# Fitting a nanobody to a helical surface

A helical surface with mixed chemistry posed the problem: how could a binder cover the nonpolar side chains without leaving their polar neighbors short of hydrogen bonds? The surface belonged to a nucleotidyltransferase substrate binding protein from Gammaproteobacteria, and the binder was a nanobody. All structures and binding effects here were computed, and none was tested experimentally.

Target: MTVKDVRWKQRFNHYHNAFHELKESIVLANTRPLSKLEKQGVIQGFEYTFELAWNLLKDYLTFQGHTRLVGSRDTIREAFKRELIMNGEVWMEMIKSRNLVAHAYDREIAEQIYTDIFSLFFSELEMLYVNFLQRSREEEN

Starting nanobody: QVQLQESGGGLVQPGGSLRLSCAASGTSFGRYGVGWYRQAPGKERELVASIISALTTNYAESVEGRFTISRDNVKNTLYLQMNSLKPEDTAMYYCRDNVSGSWGQGTQVTVSS

Predicted structure:
Amino acid sequence: MTVKDVRWKQRFNHYHNAFHELKESIVLANTRPLSKLEKQGVIQGFEYTFELAWNLLKDYLTFQGHTRLVGSRDTIREAFKRELIMNGEVWMEMIKSRNLVAHAYDREIAEQIYTDIFSLFFSELEMLYVNFLQRSREEEN
Amino acid sequence: QVQLQESGGGLVQPGGSLRLSCAASGTSFGRYGVGWYRQAPGKERELVASIISALTTNYAESVEGRFTISRDNVKNTLYLQMNSLKPEDTAMYYCRDNVSGSWGQGTQVTVSS
């Protein structure tokens, strides 16, 4: 419709929805222990939310003139360099955990991924959300 | 394994205030997923307040606006400030580290008119 309908803003709308679904799961986990099935749901929600997260960063950096970003590691390194994210090491751990999701049928792998989402990754995804919510409001013209 | 010890409970009149403390030992509290729960006689244990993340604190609807959770990482202690207490707040109050699954022993809060 307008010049304001840019790719990273469209990506952010999807990220907003995925993040809030993940947040509901984390809120539930603080209310009561989650079942094995529910923990698998959290892991899948994390994978989806993280894919949107690094693609949001890629779309934003591309919009700012940074091209030739290849994959999540390259994107996250550039995002850290540009101070779009502050905890680059946590983001690299998210890449590793995202890659392990295919092996989440293994109980120990699933539990480790779930624990890291609950105790560490969710907060990083939340900070990204708040950061880009602010950017979307400041750059709405 | 984190060990948790609650304190600060007691008998208070409606409208009064109490501050609960939960000291952690053995290891520190987890970074997130730490909170206060309560159990009234004949009821299931329920969430009161938890620190979910750097930016998010969750409160049960029944205590929102009256209770405040906080933490002091130097003292390795979790707090619950309870204001405007009501008889329905009467319960055994527990702190929990949800990552480890550890519970404290509980501290009784009784609000009696």

Numbering ran sequentially along each chain, without an antibody scheme. Each mutant was built on, and compared with, the best design so far, called the template.

## The CDR loops against the helices

The first mutant carried histidine in place of Ser53, a CDR2 residue that lay against target Phe122 and Ser123 and hydrogen-bonded to target Glu126. With this change, the binder was predicted to fall far short of the template. No reliable bound arrangement emerged, perhaps because the ring was too large for the serine's niche.

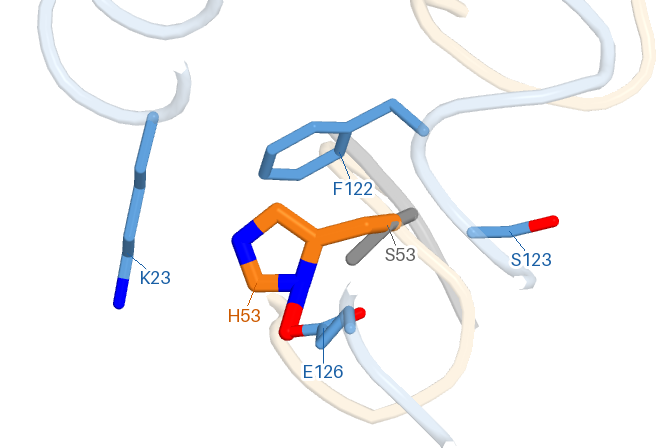
Histidine in place of Ser53 near target Phe122, Ser123 and Glu126, with the old side chain gray, the new one orange and target residues blue. Only one of the repeated predictions is pictured each time, with dashes for its possible hydrogen bonds; the text goes by what most predictions agree on, which may be fewer bonds.

Next came asparagine in place of Gly33, a CDR1 residue that only grazed target Asn30 and Phe118. The change was expected to strengthen the complex, and this mutant became the template. The new side chain rested against both residues and hydrogen-bonded to Asn30 and the Phe118 backbone. Filling the gap with an amide probably outweighed the loss of some CDR2 contacts with target Phe122 and Ser123.

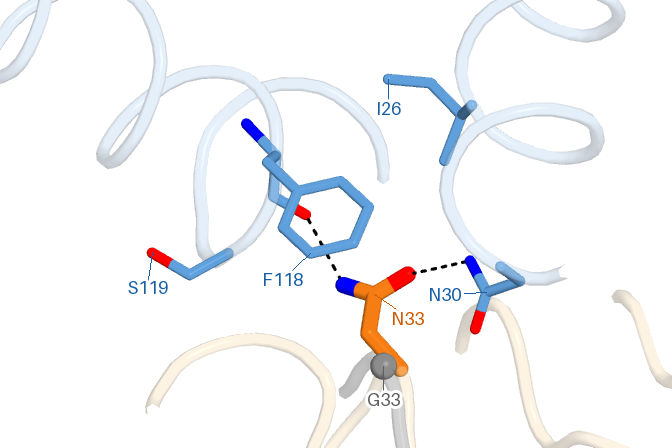
Asparagine in place of Gly33, beside target Asn30 and Phe118.

Aspartate in place of Tyr32 removed a CDR1 ring that leaned on target Ser123. For predicted binding, this was roughly neutral, and the template stayed. Aspartate scarcely reached Ser123, and binder Ser53 lost contact with target Phe122, suggesting that neither contact mattered much.

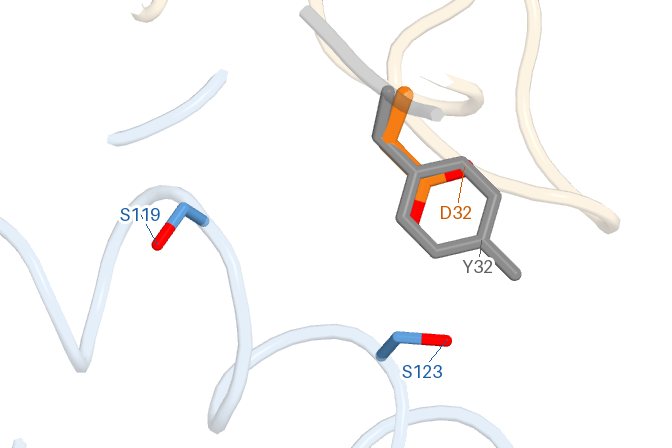
Aspartate in place of Tyr32, near target Ser119 and Ser123.

In CDR3, tryptophan went in place of Arg96, which had only brushed target Pro33. Predicted affinity fell sharply relative to the template. Tryptophan made marginal contact with target Ala29 and Asn30, while binder Asn98 lost its hydrogen bond to Asn30 and binder Val99 left target Phe118. The bulky ring probably disturbed the loop.

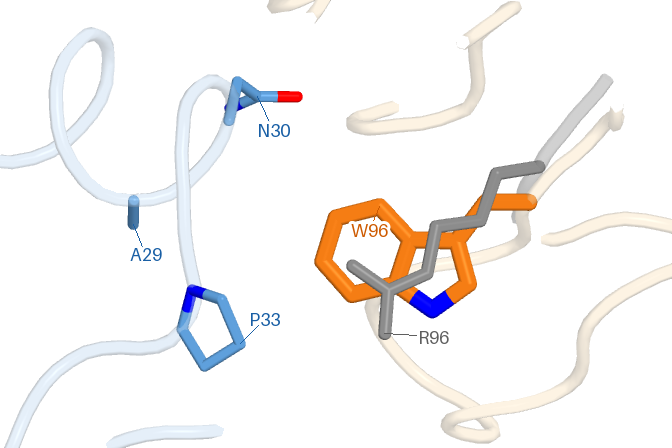
Tryptophan in place of Arg96, near target Ala29, Asn30 and Pro33.

Leucine in place of Ser53 again replaced the serine that touched target Phe122 and hydrogen-bonded to target Glu126. The computed effect was strongly unfavorable, and the mutant could not be placed with confidence. Together with the histidine result, this suggested a need for small size, the hydroxyl, or both.

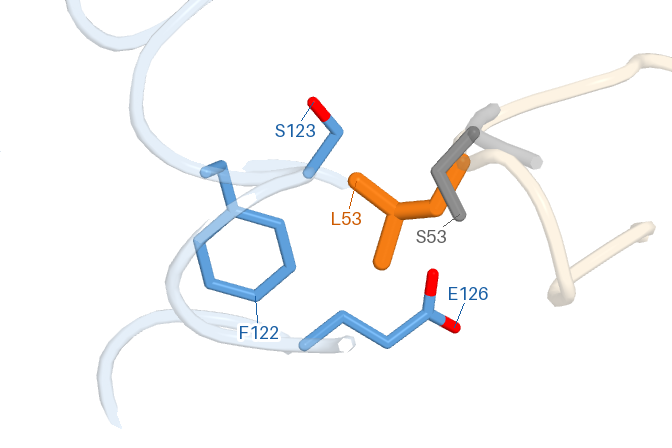
Leucine in place of Ser53, beside target Phe122, Ser123 and Glu126.

A double mutant had asparagine in place of Ile52, which covered target Val27 and Asn30, and threonine in place of Val99, which met target Phe118 and Ser119. In the model, the pair strongly disfavored complex formation and gave no dependable pose. Both changes made nonpolar contact residues more polar, a plausible cost, but their shares could not be separated.

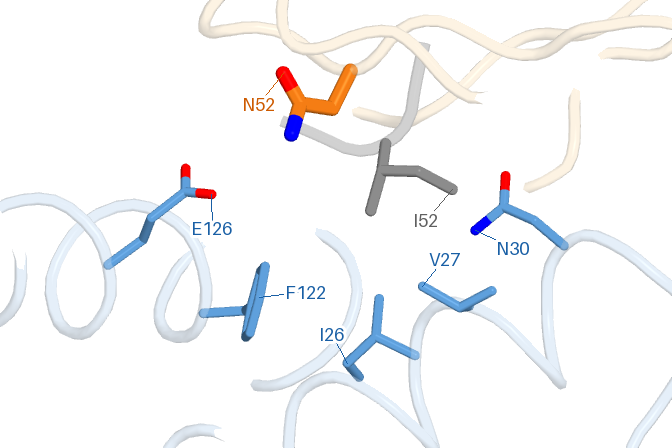
Asparagine in place of Ile52, overlaid on the template's pose near target Val27, Asn30 and Phe122.

## CDR3 and CDR2 around target Asn30 and Glu126

Valine in place of Asn98 removed a CDR3 amide that hydrogen-bonded to target Asn30 and touched target Phe118. With valine there, the binder was predicted to outbind the template, and the change was carried forward. Valine nestled against target Ala29 and Asn30. Binder Arg96 gained a hydrogen bond to the Ala29 backbone and contact with target Pro33, and binder Val99 reached target Thr115. Better seating of the loop apparently repaid the lost bond.

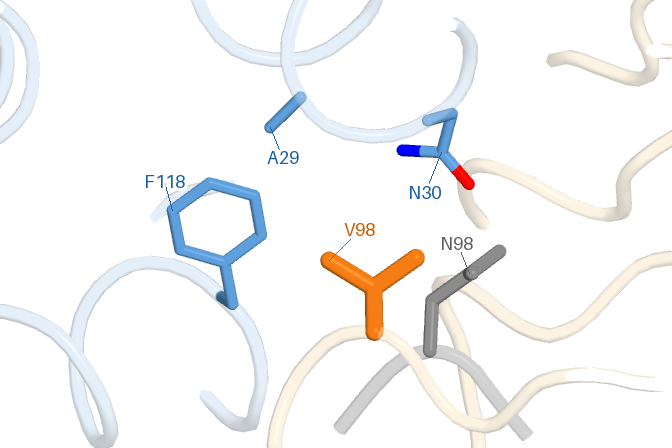
Valine in place of Asn98, beside target Ala29, Asn30 and Phe118.

Phenylalanine then went in place of Arg96, which now engaged target Ala29 and Pro33. This change was expected to weaken the complex and was dropped. The ring found no lasting contact, and binder Val99 lost target Phe118, as it had with tryptophan. Aromatic bulk again seemed to unsettle CDR3.

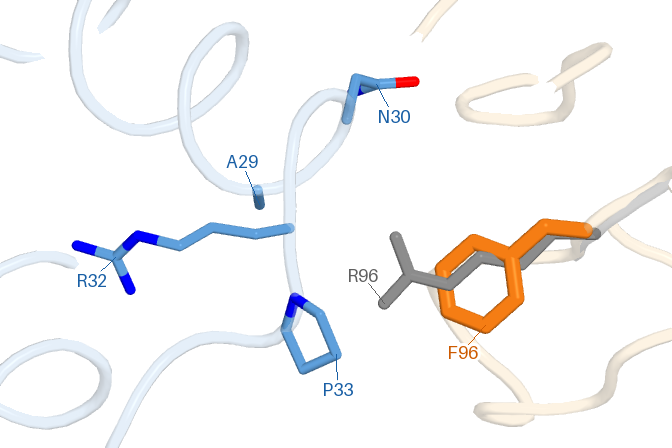
Phenylalanine in place of Arg96, near target Ala29, Arg32 and Pro33.

Proline in place of Leu55 altered a CDR2 residue lying against target Glu126. For predicted binding, it was detrimental. Proline still touched Glu126, so the contacts did not explain the result, although its constrained backbone may have suited the loop poorly.

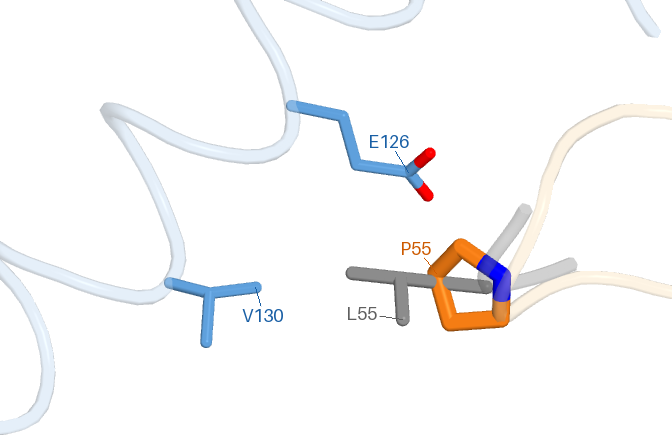
Proline in place of Leu55, near target Glu126 and Val130.

Asparagine in place of Arg96 again removed the side chain that met target Ala29 and Pro33. Predicted affinity stayed about level, and the template kept arginine. Asparagine made no persistent contact, and binder Val98 lost target Ala29. The arginine's contacts therefore looked dispensable, pointing to the rings themselves as the earlier trouble.

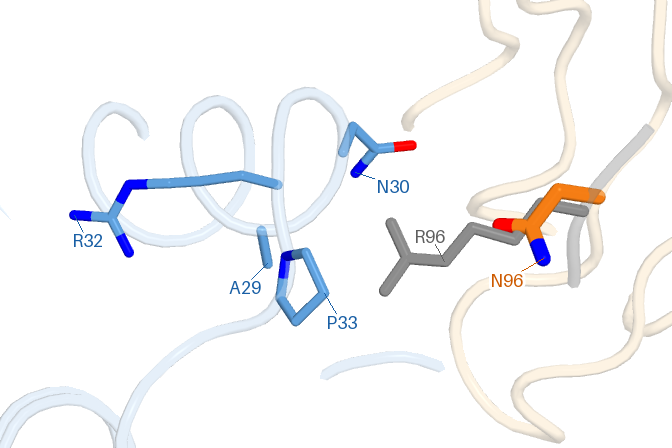
Asparagine in place of Arg96, near target Ala29, Arg32 and Pro33.

The next mutant combined aspartate in place of Ser50 with serine in place of Val98. Both old residues touched target Asn30, and the valine also met target Ala29. The computed effect was strongly unfavorable. Ser98 contacted and hydrogen-bonded to Asn30, which Asp50 hardly reached. Other contacts shifted: binder Ile52 traded target Val27 for Ile26, and binder Tyr37 no longer packed against Asn30. A poorly accommodated charge, the missing valine, or both may have been responsible.

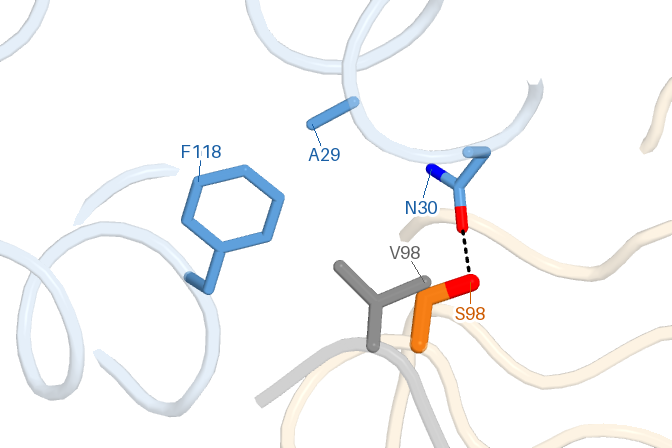
Serine in place of Val98, beside target Ala29, Asn30 and Phe118.

## CDR1 and CDR2 at the center and rim

Histidine in place of Asn33 replaced the amide bridging target Asn30 and Phe118. With this change, the binder was predicted to underperform the template. Histidine made the same kinds of contact, and the only loss was binder Tyr32 against target Ser123, which had seemed unimportant. The contacts offered no clear explanation, though the larger ring may have fitted less comfortably.

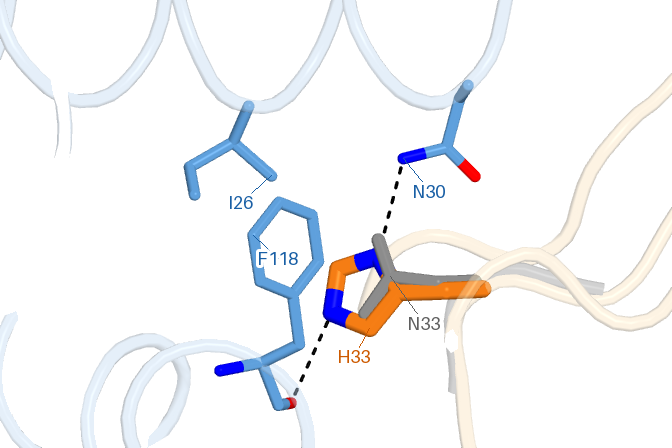
Histidine in place of Asn33, beside target Ile26, Asn30 and Phe118.

Valine in place of Asn33, the same bridging residue, came with glycine in place of Ala54, which only skimmed target Glu126. The pair was expected to weaken the complex greatly, and no convincing bound structure emerged. Valine's side chain could not supply the amide's hydrogen bonds, and glycine may have loosened CDR2, but neither effect was isolated.

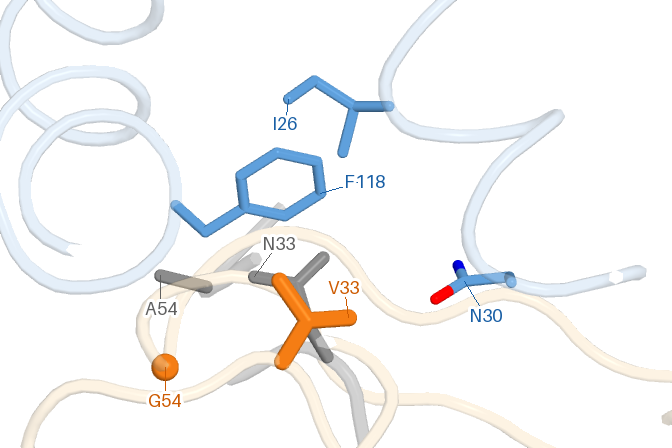
Valine in place of Asn33 and glycine in place of Ala54, with target Ile26, Asn30 and Phe118.

In CDR2, leucine went in place of Thr56, which hydrogen-bonded to target Glu126, and lysine in place of Asn58, which barely reached target Val27. For predicted binding, the pair was beneficial, and both changes entered the template. Leu56 lay against target Lys23 and Lys58 against Val27, while binder Tyr32 lost target Ser123. Lysine has a long hydrocarbon stem, so both new contacts may have added nonpolar packing, though neither change could be credited alone.

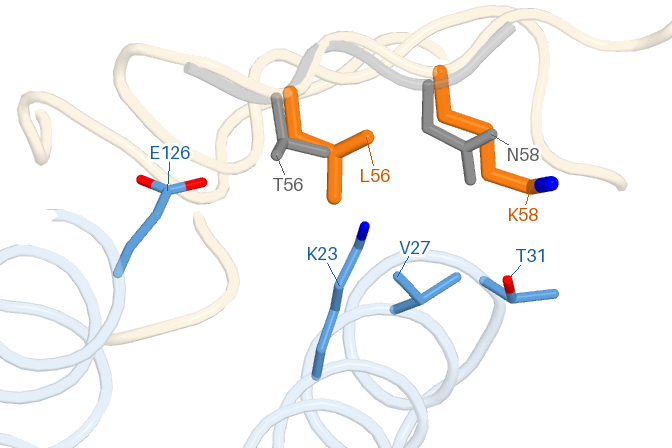
Leucine in place of Thr56 and lysine in place of Asn58, with target Lys23, Val27 and Glu126.

Another mutant carried aspartate in place of Asn33 and glutamate in place of Ser50. Both old residues hydrogen-bonded to target Asn30, and Asn33 also bonded to the target's Phe118 backbone. In the model, the pair strongly disfavored complex formation, leaving the pose uncertain. Carboxylates are costly to bury and cannot donate hydrogen bonds, which could have mattered at either position.

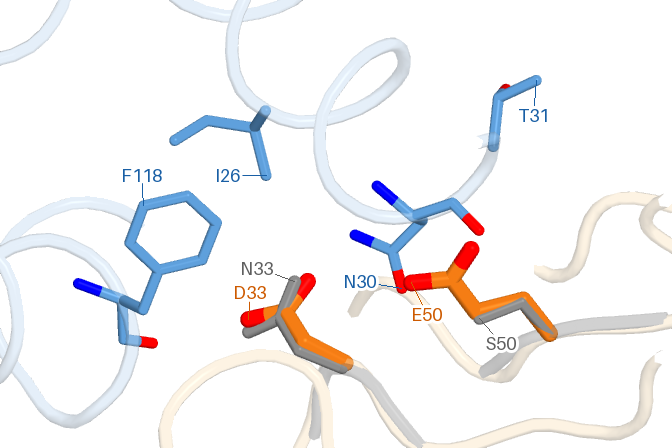
Aspartate in place of Asn33 and glutamate in place of Ser50, overlaid on the template's pose near target Asn30, Thr31 and Phe118.

## The whole interface

The best design carried asparagine in place of Gly33, leucine in place of Thr56, lysine in place of Asn58 and valine in place of Asn98. It was predicted to bind far better than the starting nanobody, with a confidently modeled interface.

Final nanobody: QVQLQESGGGLVQPGGSLRLSCAASGTSFGRYNVGWYRQAPGKERELVASIISALLTKYAESVEGRFTISRDNVKNTLYLQMNSLKPEDTAMYYCRDVVSGSWGQGTQVTVSS

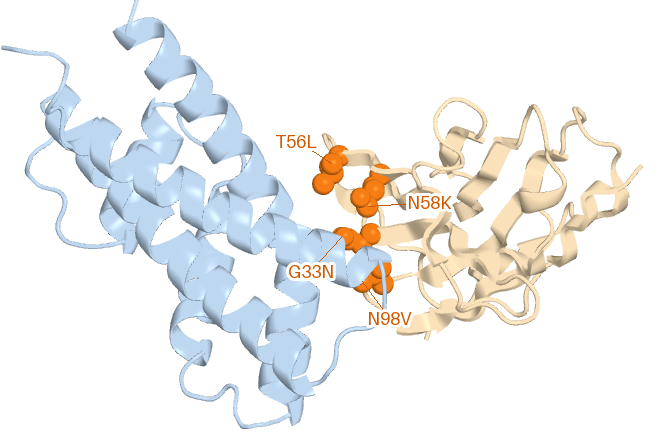
The final complex, with the target pale blue, the binder pale orange and the changed side chains as orange spheres.

The predictions favored a binder that surrounded target Asn30 and Phe118. Binder Asn33 bridged them with a neutral amide, Val98 and Val99 supplied compact nonpolar packing, and Tyr37, Ser50 and Ile52 closed around Asn30. Farther out, they favored a small hydroxyl side chain at binder position 53, facing target Glu126, and the Leu56 and Lys58 pair against target Lys23 and Val27.

On the binder, the predictions disfavored larger residues at 53, aromatic rings at 96, histidine at 33 and proline at 55. On the weaker evidence of paired changes, they also argued against acids at 33 and 50, valine at 33 with glycine at 54, and added polarity at 52 and 99.